A phenylalanine on one of the target's helices lay at the center of this site, with methionines to one side and acidic residues to the other. The target was a bacterial PTS EIIA type-4 domain-containing protein, and the binder was a 66-residue minibinder. All structures and mutation effects described here came from computational prediction, not from experiment.

Target sequence: MRYLILVSHGTFAPGLHNAVGMMAGADRQDIRSTSLLDGMAVDTYRKAFTDLVADVTAEDEILLFADIIGGSPLTTALDVLTEKGLLPHTKAIGGMNLPLVLTAAFADADTPLEQVAAEIMEDGRTQLRPFDLETSEEDDI

Starting binder sequence: MNWGEFALEVIFRLMRRATRNFEAEYAAAGGEEKARLLAKYREIMRRYEEKAEGVVRRYEAWLRRQ

Modelled complex:
Amino acid sequence: MRYLILVSHGTFAPGLHNAVGMMAGADRQDIRSTSLLDGMAVDTYRKAFTDLVADVTAEDEILLFADIIGGSPLTTALDVLTEKGLLPHTKAIGGMNLPLVLTAAFADADTPLEQVAAEIMEDGRTQLRPFDLETSEEDDI
Amino acid sequence: MNWGEFALEVIFRLMRRATRNFEAEYAAAGGEEKARLLAKYREIMRRYEEKAEGVVRRYEAWLRRQ
């Protein structure tokens, strides 16, 4: 199975998970999230992440999404996955946004992990753009 | 654009990518492999169509709650 796992400082990952669920389905067991909340000890977060992936095995694949590269949510998650022997089956991406994660949530299960990673990066990057407020084609005056 | 249309566009981009990959593989394949590739492609497209139908249902349900 391929898991989409979202991690962040604060409630960003759960919030993004909720938005993805609105569009891709709310009760997907393959999409999971956890947070390092303000005031939370890193060991508490580590335990939560360990529990979050307790049923994931080397026969599975992981897309790990984080708010920022180099933060404790990402680096602690990678440490846990390494200890479980899951790092070779993991693609990790920082700077996550809704287009990035939503494209991953819809990608076909038979699309190879490396290809999914490339495709979702394309969508995540291209959808981050200025809104064009000048649309003379829409004005009749 | 509403979020339903946005989610559908995501699915349509994925479908176009799958179609391009299929076309390349199909052109290079022999006869029995062509039949296998076509069956696989039809199943992938069916799964994407199902996801698109799901988006429509979720968006319509969301509108009714507004």

That phenylalanine, target F106, was surrounded by A7, V10, I11 and L14 from the binder's first helix and K51 and V55 from its second. Binder W3, R58 and W62 covered the patch around target M22 and M23, while binder F6 lay against target P99, L102 and Q127. Binder R13, R17 and R47 paired with the acidic residues. Each mutant was built on, and compared with, the best design up to that point, called the working design.

The first mutant was R47->A/R58->E, both in the second helix. R47 had formed salt bridges with target D108 and D110, and R58 had lain along target M23, A24 and G25, hydrogen bonding to the M23 backbone. Predicted binding was greatly reduced. A47 made no lasting contact, E58 only grazed target M22, and binder W3 lost that methionine. Neither replacement could donate a side-chain hydrogen bond, and both removed positive charge facing an acidic protein, so either could have been responsible.

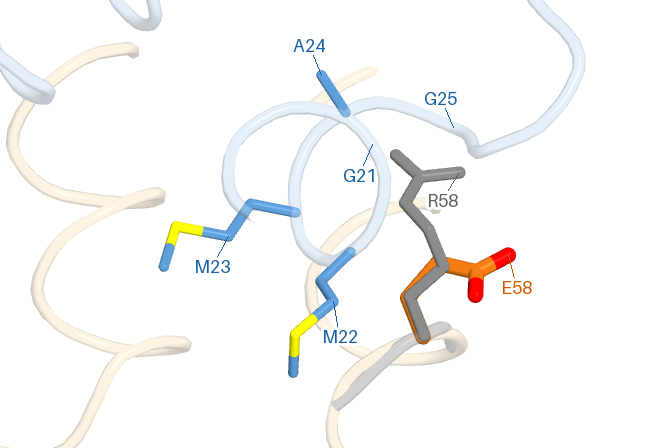
R58->E near target G21 to G25, with the old side chain in gray, the new one in orange and target residues in blue. Only one of the repeated predictions is pictured each time, with dashes for its possible hydrogen bonds; only those that persist from model to model count as bonds in the text.

In F6->L/V10->A/R17->K/K51->E, F6 had touched target P99, L102 and Q127, and V10 target L102, T103 and F106. R17 had contacted target E119 and paired with E122 and D123, while K51 had rested on target F106 and bonded to its backbone. Predicted affinity was much lower. L6 left its patch and A10 hardly reached the target. K17 kept the D123 salt bridge and bonded to the E119 backbone but lost E122, and E51 lost its hydrogen bond. Thinner packing and weaker polar anchoring probably both contributed.

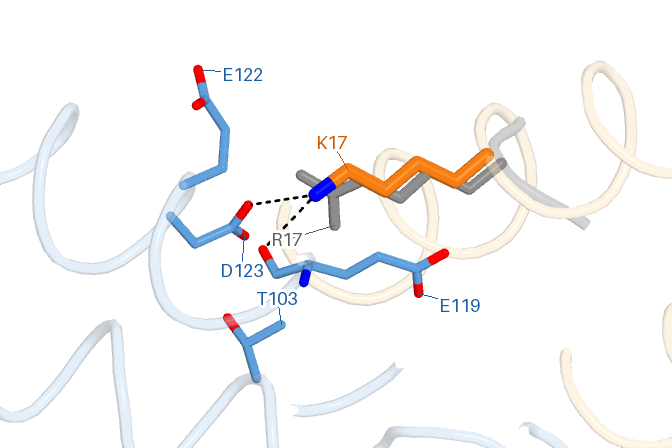
R17->K beside target T103, E119, E122 and D123.

V10->T/N21->Q changed the first-helix valine that sat against target L102, T103 and F106, and an asparagine that just brushed target Q115. Predicted binding was improved, and this became the working design. T10, similar in shape to valine, kept T103 and F106 but lost L102. Q21 hydrogen bonded to Q115, plausibly because its extra methylene brought the amide within reach, although the two mutations were not tested separately.

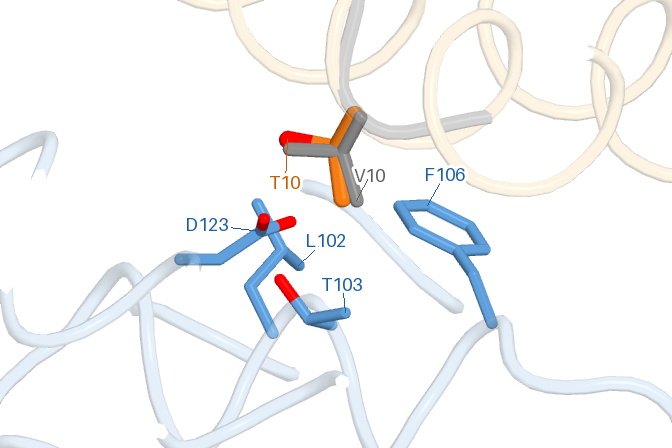
V10->T among target L102, T103, F106 and D123.

R20->A/A24->G altered two first-helix positions with no persistent target contact. Predicted binding was essentially unchanged, and the working design was kept. The new residues also stayed clear of the target, suggesting that these side chains contributed little to the interface.

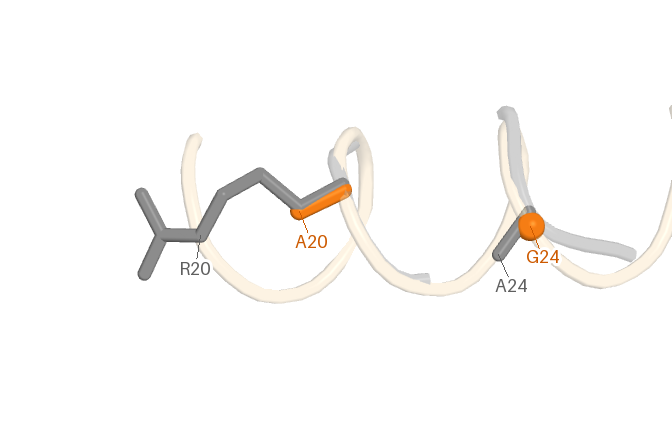
R20->A/A24->G, with no target residue near enough to be drawn.

Next came L14->V/R17->L/Q21->R/K51->R. L14 had nestled against target T103, F106 and A107, R17 had paired with target E122 and D123, Q21 had bonded to target Q115, and K51 to the target F106 backbone. The result was far lower predicted affinity. R21 gained a hydrogen bond to target T111 and a salt bridge with E119, and R51 bonded to the backbones of both F106 and A107. However, V14 scarcely reached the target and L17 could form no salt bridges. Those losses apparently outweighed the added polar contacts.

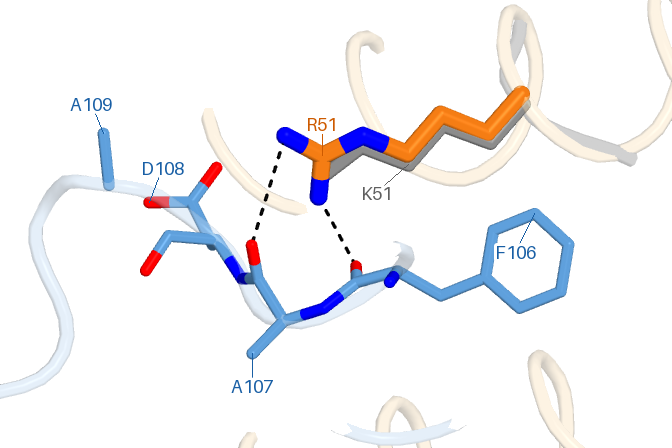
K51->R next to target F106, A107, D108 and A109.

A7->L/R58->Y replaced the alanine facing target F106 and the arginine that ran along target M23 to G25. This sharply reduced predicted binding. L7 reached target M23 and L102 as well as F106, but Y58 lost the backbone hydrogen bond and only skimmed M23. Binder W3 also came away from both methionines, and binder T10 from F106. The larger residue at 7 may have crowded its neighbors off the surface, though the loss of R58 was an equally plausible cause.

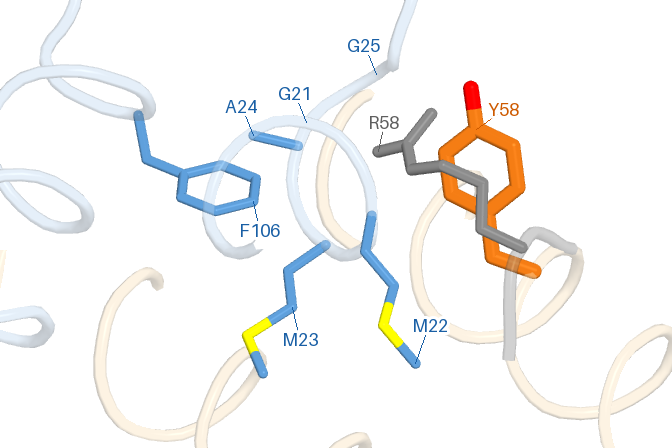
R58->Y with target G21 to G25 and F106.

In T10->I/I44->A, the threonine had touched target T103 and F106, and the second-helix isoleucine had leaned on target D108. Predicted affinity was lower. I10 restored contact with target L102, but A44 was nearly out of reach of D108. Binder L14 lost target A107, and binder K51 lost its backbone hydrogen bond. Extra bulk at 10, or less support at 44, may have altered how the helices sat around F106.

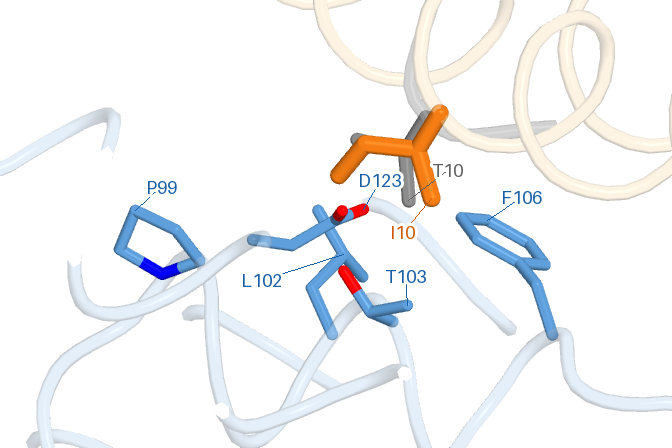
T10->I among target P99, L102, T103, F106 and D123.

F6->M/L14->F mutated two hydrophobic residues of the first helix, F6 over target P99, L102 and Q127, and L14 over target T103, F106 and A107. A large reduction in predicted binding followed. M6 found no stable contact. F14 kept the leucine's partners and added target E119, but binder Y48 and K51 lost their hydrogen bonds to the target backbone. The flexible methionine seemed a poor substitute for a flat ring, and the ring at 14 may have propped the second helix away.

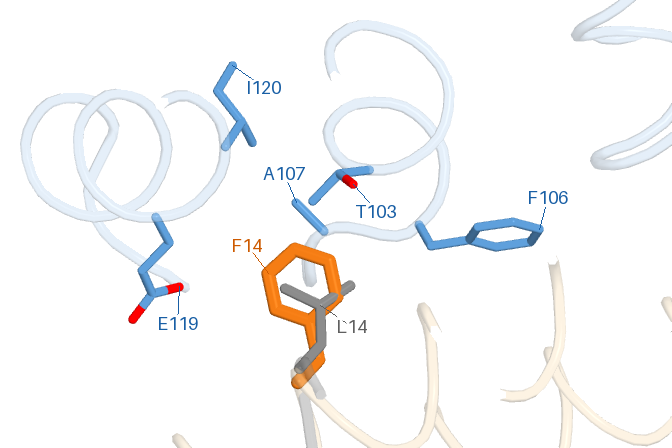
L14->F beside target T103, F106, A107, E119 and I120.

The mutant L14->F/R17->M/K51->M/V55->T changed three residues that had touched target F106, along with the arginine paired with target E122 and D123. Its predicted affinity was much lower. The binder shifted on the target, with F14 again reaching E119, M17 lying on Q115 and E119, M51 on F106, and T55 making only glancing contact. The polar bonds from 17 and 51 disappeared, as did binder Q21's hydrogen bond and binder R13's packing on target D123. Methionine offered length without charge or a hydrogen-bond donor, which probably left the binder less firmly positioned.

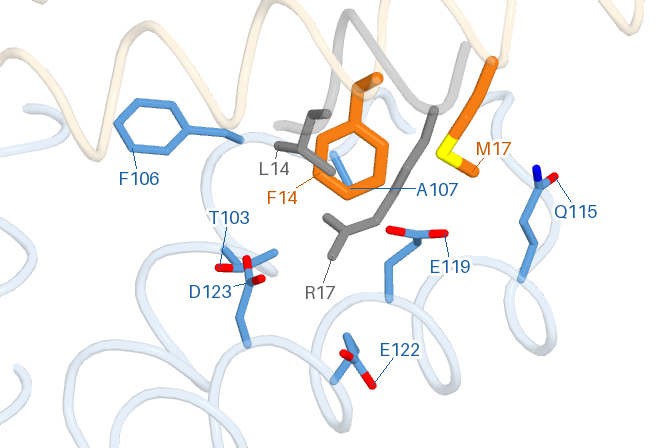
L14->F/R17->M with target T103, F106, A107, Q115, E119, E122 and D123.

In M1->Q/T10->I/Q21->D/A35->E, T10 had contacted target T103 and F106 and Q21 had bonded to target Q115, whereas M1 and A35 had no steady contacts. Predicted binding was reduced. Q1 and E35 remained off the interface, and the shorter, acidic D21 lost Q115. I10 again gained target L102, binder K51 again lost its backbone bond, and binder R13 no longer packed on target D123. The K51 loss in both I10 mutants suggested that isoleucine was slightly too large, though it was never tested alone.

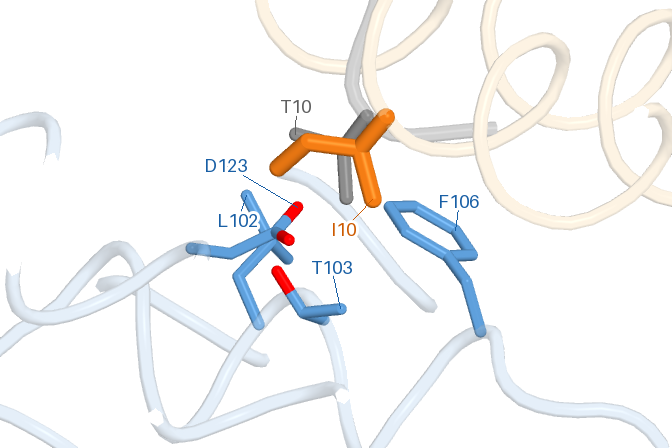
T10->I near target L102, T103, F106 and D123.

M1->N/A7->I/I11->Y/V55->Y changed the free N-terminal residue and three side chains that had bordered target F106. Predicted affinity came out far lower. N1 stayed free, I7 touched target M23 and F106, and Y11 kept F106, but Y55 merely brushed M23. Binder K51 lost F106 altogether, and binder Q21 rested on target Q115 without bonding to it. Three enlargements together probably overfilled the space around the phenylalanine.

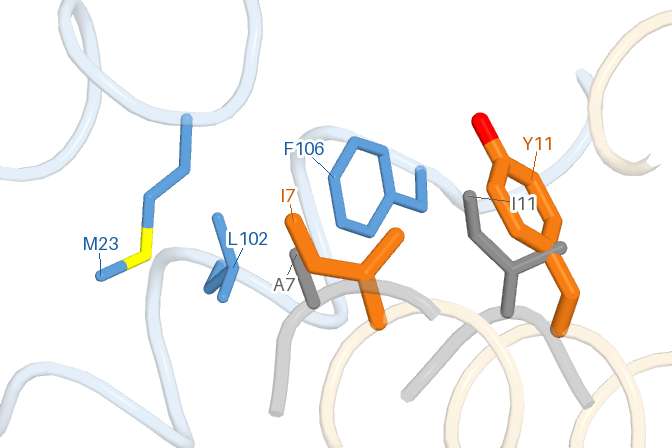
A7->I/I11->Y with target M23, L102 and F106.

In A7->P/L14->Q/Q21->R/L37->A, A7 and L14 had both met target F106, Q21 had bonded to target Q115, and L37 had been off the interface. Predicted binding was severely reduced. The binder could not be placed reliably, so contacts offered no explanation. On general grounds, proline could have disrupted the first helix, and glutamine put a polar group where leucine had covered a largely nonpolar surface.

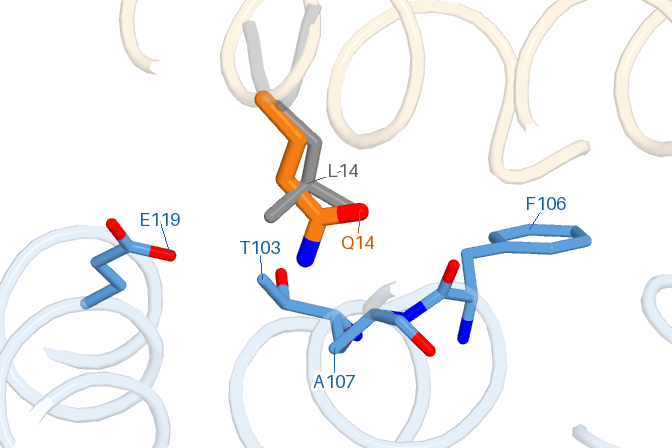
L14->Q, overlaid on the working design's pose, with target T103, F106, A107 and E119.

K51->E/R58->K changed the second-helix residues that had hydrogen bonded to the backbone at target F106 and M23, respectively. Predicted affinity dropped a long way. Both bonds vanished, and E51 and K58 touched the target only lightly. Glutamate could not donate to a backbone carbonyl, while lysine at 58 kept the charge but lacked arginine's reach and flat guanidinium group. Positive charge alone therefore seemed unable to preserve that contact.

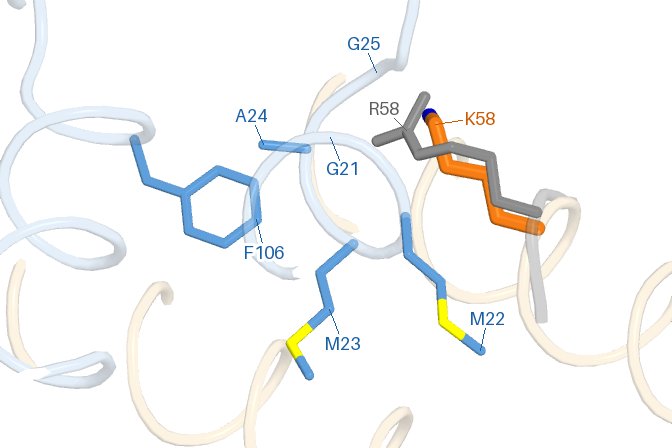
R58->K beside target G21 to G25 and F106.

In W3->Y/F6->V/K51->I/R58->K, W3 had covered target M22 and M23, F6 had covered target P99, L102 and Q127, and K51 and R58 had supplied their backbone bonds. Here predicted binding was strongly reduced. Y3 kept both methionines, added target A19 and L98, and bonded to the A19 backbone. Yet V6 barely reached L102, I51 and K58 packed without hydrogen bonding, and binder W62 lost target M22. Any benefit from the tyrosine was probably swamped by those losses.

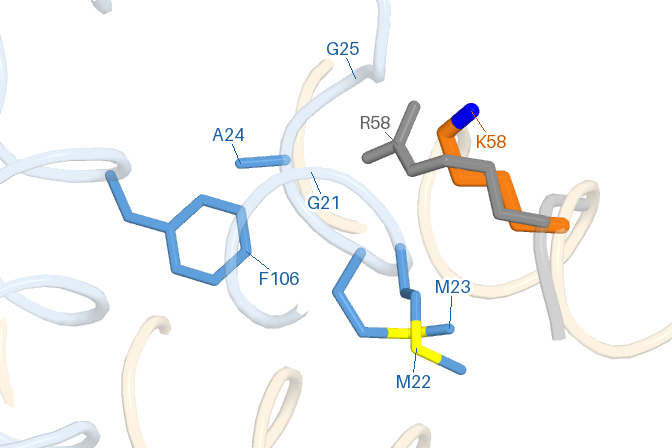
R58->K in this mutant, with target G21 to G25 and F106.

L14->F/R47->N/Y48->R/K51->R involved the leucine on target T103, F106 and A107, the arginine paired with target D108 and D110, and the residues bonded to the D108 and F106 backbones. Predicted affinity was far lower. No dependable binding position emerged, leaving the cause uncertain. Changing so many partners of target F106 to D110 at once may have removed the binder's hold on that stretch.

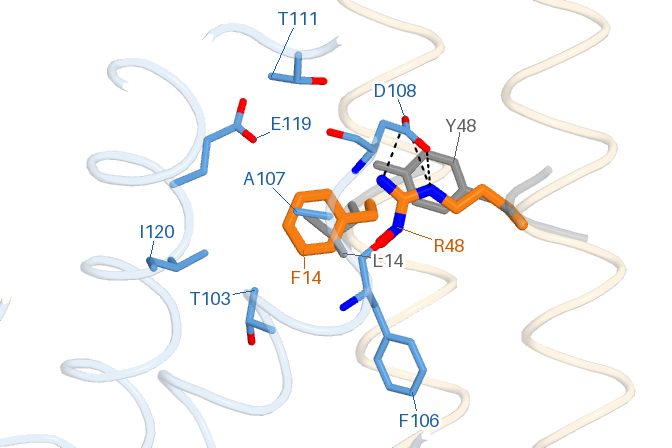
L14->F/Y48->R with target T103, F106, A107, D108, T111, E119 and I120.

G4->E/R42->Q/E50->A/A52->K altered one position in the first helix and three in the second, none in steady contact with the target. Predicted binding was improved, and the mutations were carried forward. The new residues also stayed off the interface, but binder K51 gained a hydrogen bond to the target A107 backbone. Replacing glycine may have steadied the first helix, or the redistributed charges may have helped position K51. The contacts did not show which mutation mattered.

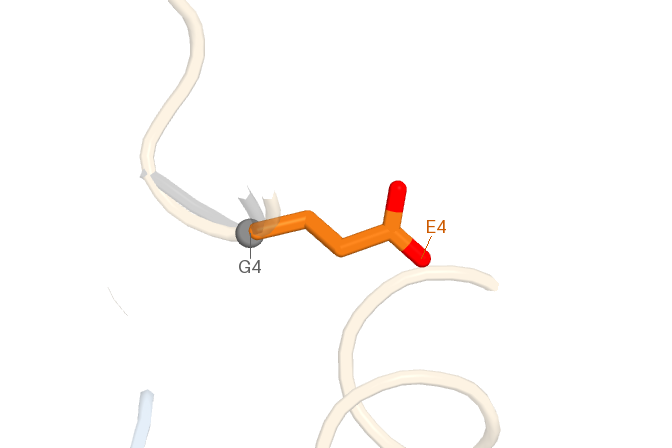
G4->E, with no target residue close enough to be shown.

This last mutant was the best design overall. It carried G4->E/V10->T/N21->Q/R42->Q/E50->A/A52->K, had higher predicted affinity than the starting binder, and had a confidently modelled interface.

Final binder sequence: MNWEEFALETIFRLMRRATRQFEAEYAAAGGEEKARLLAKYQEIMRRYEAKKEGVVRRYEAWLRRQ

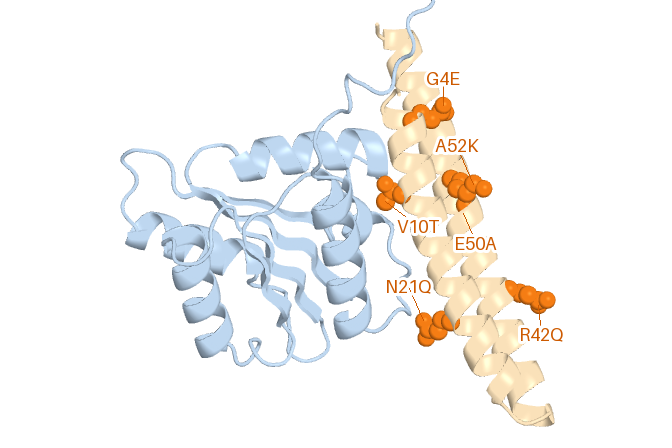
The whole final complex, with the target in pale blue, the binder in pale orange and side chains that differ from the start as orange spheres.

Because every mutant combined several mutations, the preferences at individual positions remained inferences. The predictions favored a close but uncrowded fit around target F106, with a small residue at binder position 7, threonine at 10, and aliphatic I11, L14 and V55. They favored phenylalanine at binder position 6 over target P99, L102 and Q127, and retained binder W3 and W62 at the methionine patch.

Around that core, the favored designs donated hydrogen bonds to the target backbone, from binder Y48 to D108, K51 to F106 and A107, and R58 to M23. Binder R13, R17 and R47 met the target's acidic groups, and binder Q21 reached target Q115. The predictions argued against added bulk around F106, smaller residues at binder positions 6 and 14, neutral residues at 17, loss of the donor at 51, and every replacement tried for R58. Extra contacts from a mutated side chain often came with losses elsewhere, so the predictions favored keeping this network intact and exploring conservative changes or positions off the interface.